The target was D,D-heptose 1,7-bisphosphate phosphatase from bacteria.

Target sequence: MPRPALFLDRDGIVNVDHGYVYRIEDFTFVDGILALCRHFHAAGWPLVVVTNQSGIARGYYGEAEFGALTAWMCARFAAAGAPLAGVYHCPHHPDASGPLGIDCMCRKPRPGLIVQAARDLDLDLGRSVLVGDKARDVEAARRAGIGSAWLVSDDGAEIGACAPDAVFASVERLVAAFALSTPTGHPAGAP

Starting minibinder sequence: QVHFSELFKSKEAAKKFAEILKKITKDDPELKKAILKFLRDQAKLMKTKSQKEGWELVVKLLS

Here is the predicted structure of the unmutated complex.
């Protein structure tokens, strides 16, 4: 039976977004994200990270550096009782010079990373939730057929640029909405 | 499932990845243990022999 998944953007949702975060010393977990992930994992939802990593196309870091940070991040999720089922990234940017300067199908707001994860992990996207901090995350979820897209932002311009199913000022506010409840894809009465 | 297909196109790419992992685990045996578990689990999930052997090489080099 396909399961619903919790899809997460990385920068701004898992880690504080300092721009092109690729080193462990620059990676700070967003307050509340590990608690949120424990709730969904305990309810049997696979946890999936989907992230644009255009710094690779721009030459700021490579796949080996991204891979090592990702292995460290996955170990931290597992140690917190919330193991990730998958991490999917797009290394491209159409404005980059070089072989990664392509107009790909995986760079959000295109749905390619979400669709690939659903195929690999046998996920029910219609019952799934995506949490992101940018309008492009909400749009990628919509294009992929994810049932609920939640925006974490206090930026009026970002909020006004998309049609999320719920908006939270922070991950901590999102966690508060799910205290003592089982995940249902709705903030009220959720985990 | 983490997809690093670029990392396993050659032994040299796998060595570069393992060298970074050695640096970040150097003085942290609990992190090294957790990363080794992650790498072994990835190898089990790989669908091709080549991908599986790539992850297993990284495990060998980090061990």

All structures and binding effects described here came from computation, not from measurement.

The first design, with asparagine in place of binder Leu7, was predicted to bind worse than the starting sequence, which served as the initial reference. Leu7, in the binder's N-terminal loop, had rested against target Glu63 and Ala64. The variant could not be placed reliably on the target, so its contacts were unknown, but a polar amide may be a poor match for the surface that leucine covered.

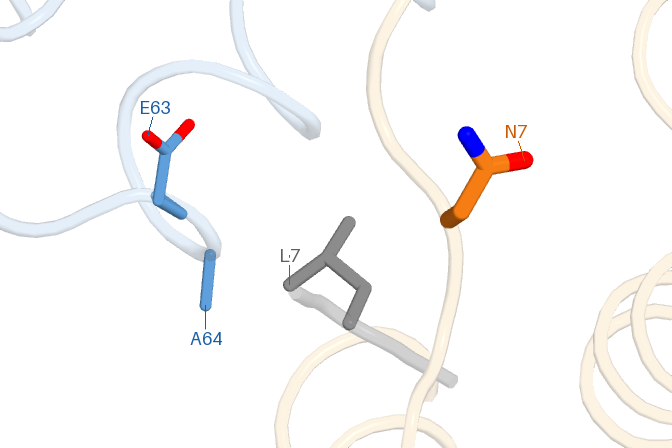
Asparagine (orange) in place of binder Leu7 (gray), overlaid on the reference pose beside target Glu63 and Ala64 (blue). The close-ups each come from a single predicted structure, whose polar contacts are dashed; the text follows the consensus of the predictions, so the two can differ.

Proline in place of binder Phe4 was expected to reduce affinity. This loop phenylalanine had lain against target Phe66, Gly67, Thr70 and His89, and no dependable binding mode emerged without it. Proline has little reach and restricts the backbone, so it may have cost both packing and loop shape.

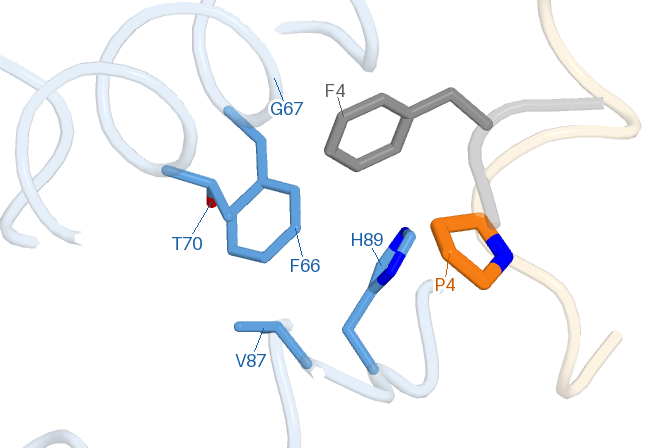
Proline in place of binder Phe4, with target Phe66, Gly67, Thr70, Val87 and His89.

The next design combined methionine in place of Gln1, glutamate in place of Val2 and phenylalanine in place of Glu6 in the binder's loop. Predicted binding was weaker. In the reference, Gln1 formed backbone hydrogen bonds with target Ala85 and Val87 and touched Asp120, while Val2 met target Val87 and Glu6 met target Glu63. The variant's position was uncertain. A charge beside nonpolar Val87 was a plausible liability, although no single substitution could be blamed.

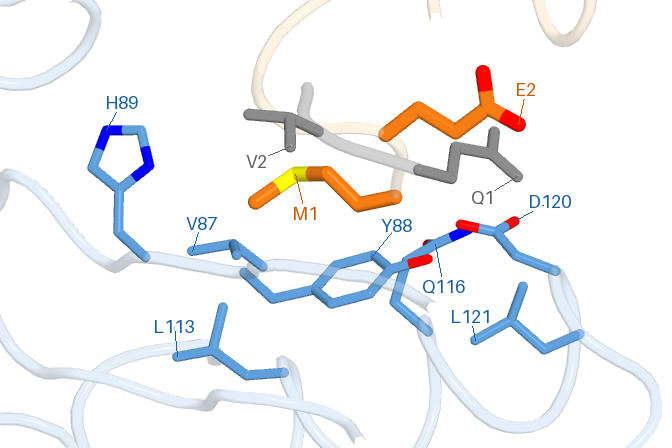
Methionine in place of binder Gln1 and glutamate in place of Val2, overlaid on the reference pose near target Val87, Tyr88, His89 and Asp120.

With asparagine in place of Ile20, the binder was predicted to bind far worse. Ile20, on the first helix, had covered target Ala64, Glu65 and Ala68, whereas the variant yielded no trustworthy complex. Alanine side chains offer an amide no hydrogen bonds to replace those it makes with water, which suggested that this patch needed a nonpolar partner.

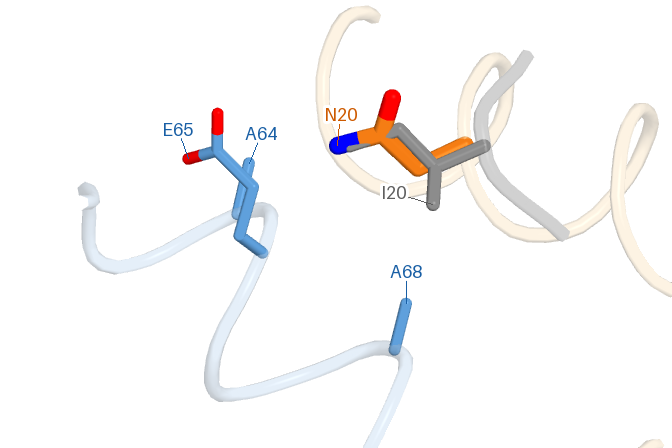
Asparagine in place of binder Ile20, with target Ala64, Glu65 and Ala68.

Methionine in place of binder Leu7 was predicted to be damaging. The modelled arrangement was too uncertain to show whether leucine's contacts with target Glu63 and Ala64 survived. Since both asparagine and methionine fell short, nonpolar character alone seemed insufficient here, and leucine's particular shape may also have mattered.

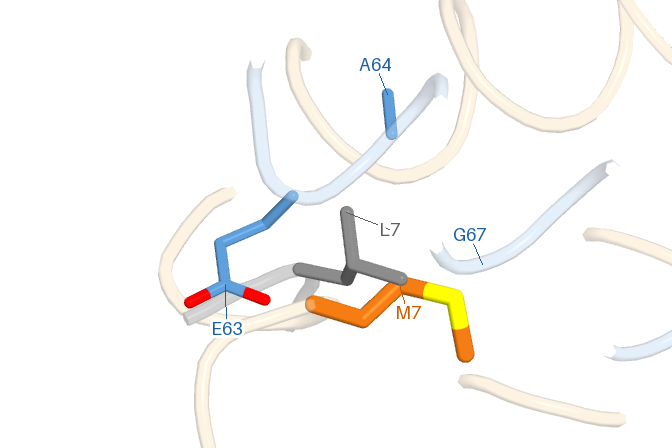
Methionine in place of binder Leu7, with target Glu63, Ala64 and Gly67.

Methionine in place of binder Phe17 made predicted binding far stronger, and this design became the reference. From the first helix, phenylalanine had contacted target Gly67 and Ala68; methionine kept these and also reached Ala64. Elsewhere, binder Ile24 and Ile35 gained contact with target Trp72, while binder Ile20 lost its contact with Ala64. A flexible chain probably fitted these small target residues better than a rigid ring, letting both binder helices settle against the surface.

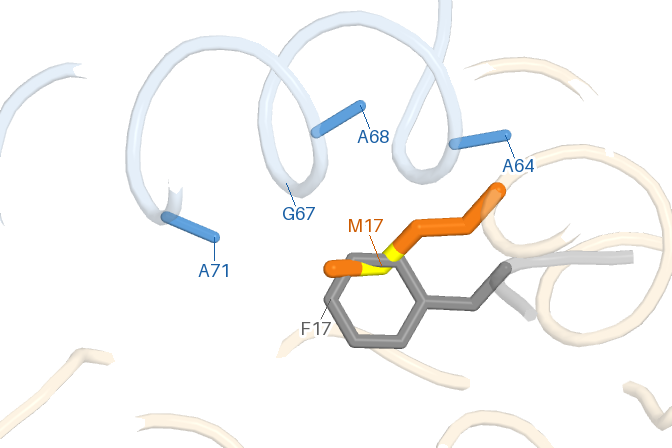
Methionine in place of binder Phe17, with target Ala64, Gly67, Ala68 and Ala71.

Valine in place of binder His3 was predicted to be tolerated, with no clear gain, and the reference was retained. In that reference, His3 lay against target Tyr88 and formed a backbone hydrogen bond with Val87. Valine kept the Tyr88 contact but not the bond, suggesting that this loop position did not strictly require an imidazole ring.

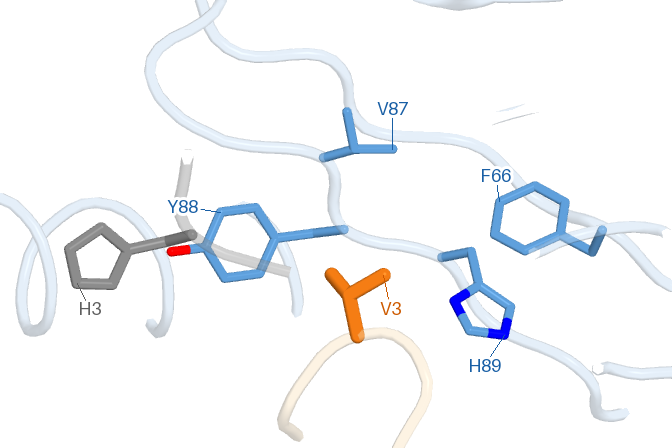
Valine in place of binder His3, with the reference overlaid on the new pose near target Phe66, Val87, Tyr88 and His89.

A design carrying asparagine in place of binder Ser5, glutamine in place of Ala13 and alanine in place of Met46 was predicted to bind better, and all three substitutions passed into the new reference. Ser5 had only grazed target His89. Asn5 lay against target Tyr88 and hydrogen-bonded to both the backbone and the side chain of His89. Binder position 13, on the first helix, stayed marginal to the interface, and loop position 46 had no persistent target contact before or after. Binder Val2 also gained contact with target Cys74, while binder Ile24 lost target Trp72. The amide's hydrogen bonds offered the likeliest explanation, but Asn5 was not tested alone.

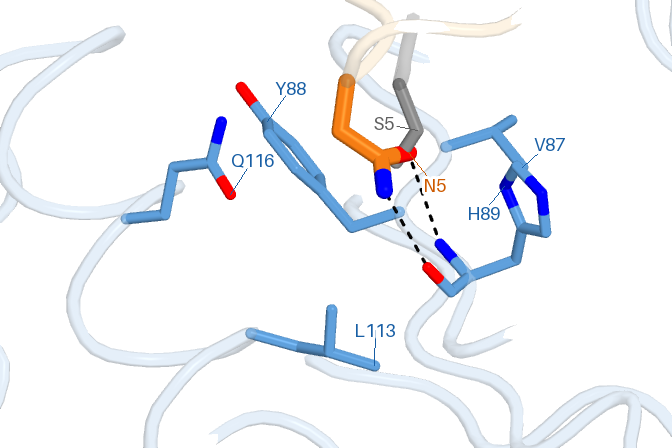
Asparagine in place of binder Ser5, with target Val87, Tyr88, His89, Leu113 and Gln116.

Together, glutamate in place of binder Asn5, phenylalanine in place of Leu21 and threonine in place of Lys47 were expected to reduce affinity sharply. Asn5 had engaged target Tyr88 and His89, Leu21 on the first helix had sat against target Ala68, and the loop residue Lys47 had brushed target Gln116 and Asp120. No reliable placement was obtained for the variant. Disrupted hydrogen bonding at His89 or crowding at Ala68 could have contributed, but the effects could not be separated.

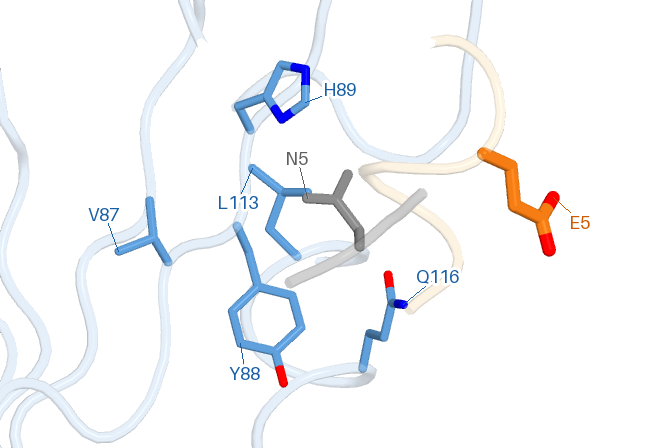
Glutamate in place of binder Asn5, overlaid on the reference pose near target Val87, Tyr88, His89 and Gln116.

Methionine in place of binder Phe4 was predicted to be advantageous and was carried forward into the reference. By this stage Phe4 contacted target Thr70 and Val87, and methionine touched the same residues, so the contacts did not explain the gain. A long, flexible nonpolar chain may have fitted more comfortably than the ring while keeping the reach that proline lacked.

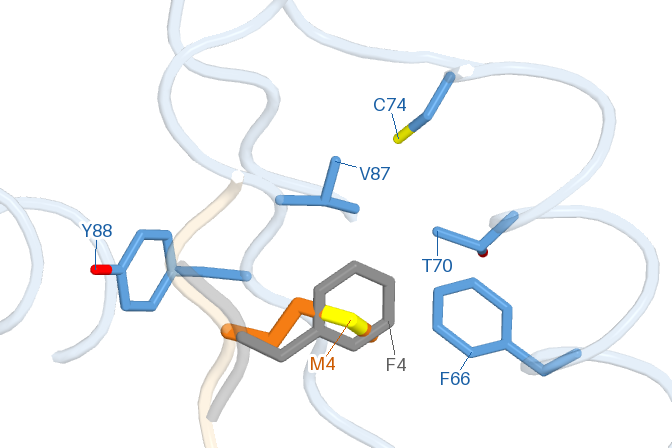
Methionine in place of binder Phe4, with target Phe66, Thr70, Cys74, Val87 and Tyr88.

With aspartate in place of binder His3, predicted binding was weaker. In the current reference, His3 made backbone hydrogen bonds with target Ala85 and Val87 and leaned on Leu121; aspartate only skimmed target Val87 and His89. Binder Gln1 took over the backbone bonds, Val2 lost target Cys74 and Gly86, and Met4 exchanged target Thr70 for Gly67. Because valine had been tolerated, the likely problem was a negative charge in largely nonpolar surroundings, more than the loss of histidine.

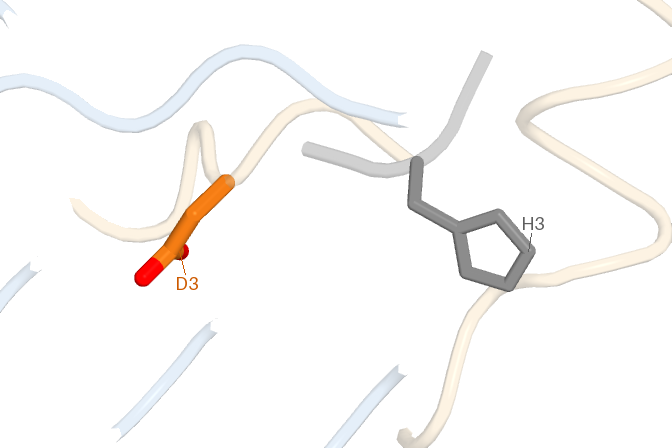
Aspartate in place of binder His3, with the reference overlaid on the new pose.

Valine in place of binder Ile20 left predicted binding about the same and was not adopted. Isoleucine touched target Glu65 and Ala68, whereas the shorter valine retained only Ala68. Contact with Glu65 from this position therefore appeared dispensable, provided that a nonpolar group still covered the alanine.

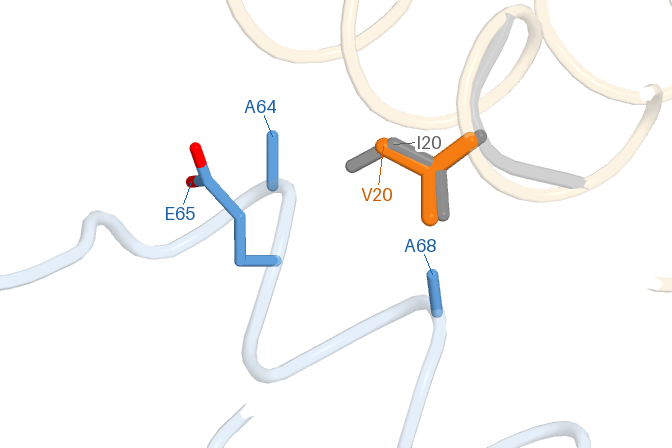
Valine in place of binder Ile20, with target Ala64, Glu65 and Ala68.

The design with leucine in place of binder Ile20 was predicted to bind about as well as the reference, which stayed unchanged. Leucine preserved the contacts with target Glu65 and Ala68. Taken with the valine and asparagine results, this suggested that position 20 depended on aliphatic character more than on exact size or branching.

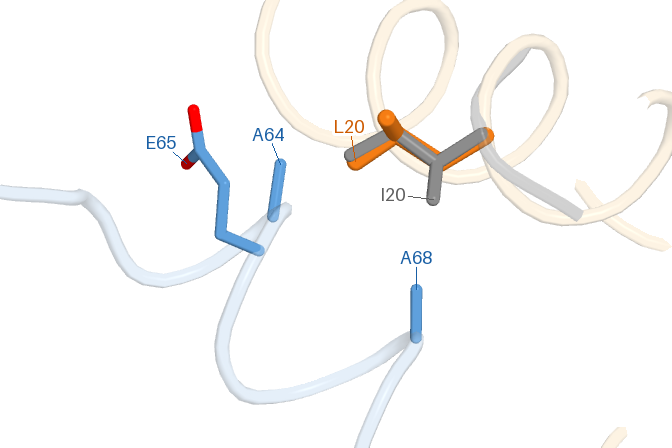
Leucine in place of binder Ile20, with target Ala64, Glu65 and Ala68.

Arginine in place of binder Lys47 was expected to have little effect on affinity, and lysine was kept. In the reference, this loop lysine now formed a salt bridge with target Asp120, and arginine did the same. Either positive side chain seemed able to partner the carboxylate.

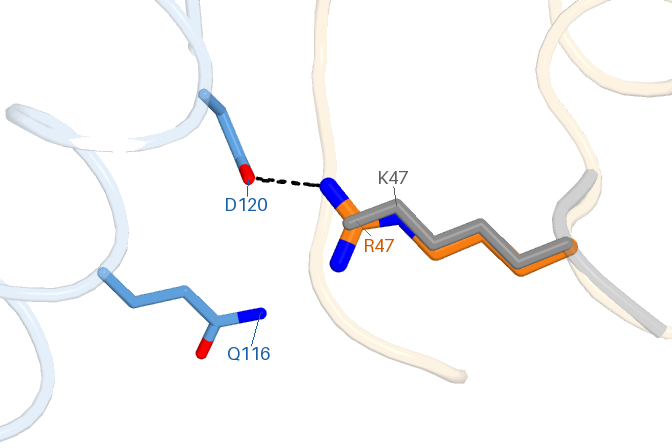
Arginine in place of binder Lys47, with target Gln116 and Asp120.

Threonine in place of binder Gln1, phenylalanine in place of Val2 and serine in place of Gln13 gave a design that was predicted to bind worse. Val2 had nestled against target Cys74 and Gly86, but phenylalanine made only glancing contact with Val87. Position 1 lost its faint contacts with target Leu84 and Ala85, and position 13, which had brushed target Glu63 and Ala64, brushed only Ala64. The binder also shifted: His3 gained target Tyr88 but lost Leu121 and its backbone bond to Ala85, and binder Asn5 parted from Tyr88. A bulky ring at position 2 may have displaced the loop, although its effect was not isolated.

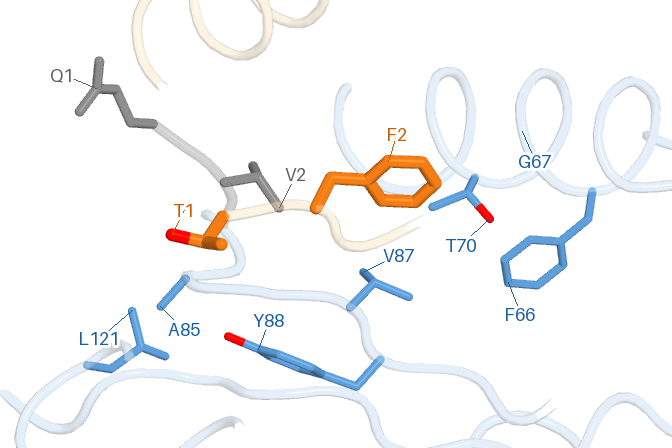
Phenylalanine in place of binder Val2 and threonine in place of Gln1, with the reference overlaid on the new pose near target Thr70, Ala85, Val87, Tyr88 and Leu121.

The best design overall carried Met4, Asn5, Gln13, Met17 and Ala46. It was predicted to bind far better than the starting minibinder, and its interface was modelled with confidence.

Final sequence: QVHMNELFKSKEQAKKMAEILKKITKDDPELKKAILKFLRDQAKLAKTKSQKEGWELVVKLLS

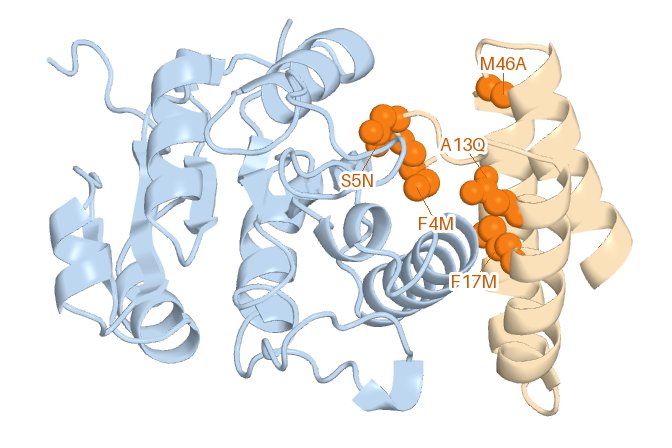
The final complex, with the target in pale blue, the binder in pale orange and side chains that differ from the start as orange spheres.

Overall, the predictions favored a binder that covered the target helix from Glu63 to Cys74 with nonpolar side chains and ran a loop along the strand from Gly86 to His89. Against that helix, they favored methionine over phenylalanine at binder position 17, the largest gain, along with leucine at 7 and isoleucine, leucine or valine at 20. Binder Leu21, Leu31, Ile35 and Phe38 extended the packing over target Ala68, Ala71, Trp72 and Cys74, though none was varied alone. Along the strand, the preferred loop had methionine at 4 and backbone hydrogen bonds from His3, where valine was also tolerated; support for valine at 2 and a hydrogen-bonding asparagine at 5 came only from combined substitutions. Binder Lys16 paired with target Glu65, and either lysine or arginine at 47 paired with target Asp120. The predictions argued against asparagine at binder positions 7 and 20, methionine at 7, proline at 4 and aspartate at 3 and, less certainly, against glutamate at 2 or 5 and phenylalanine at 2 or 21.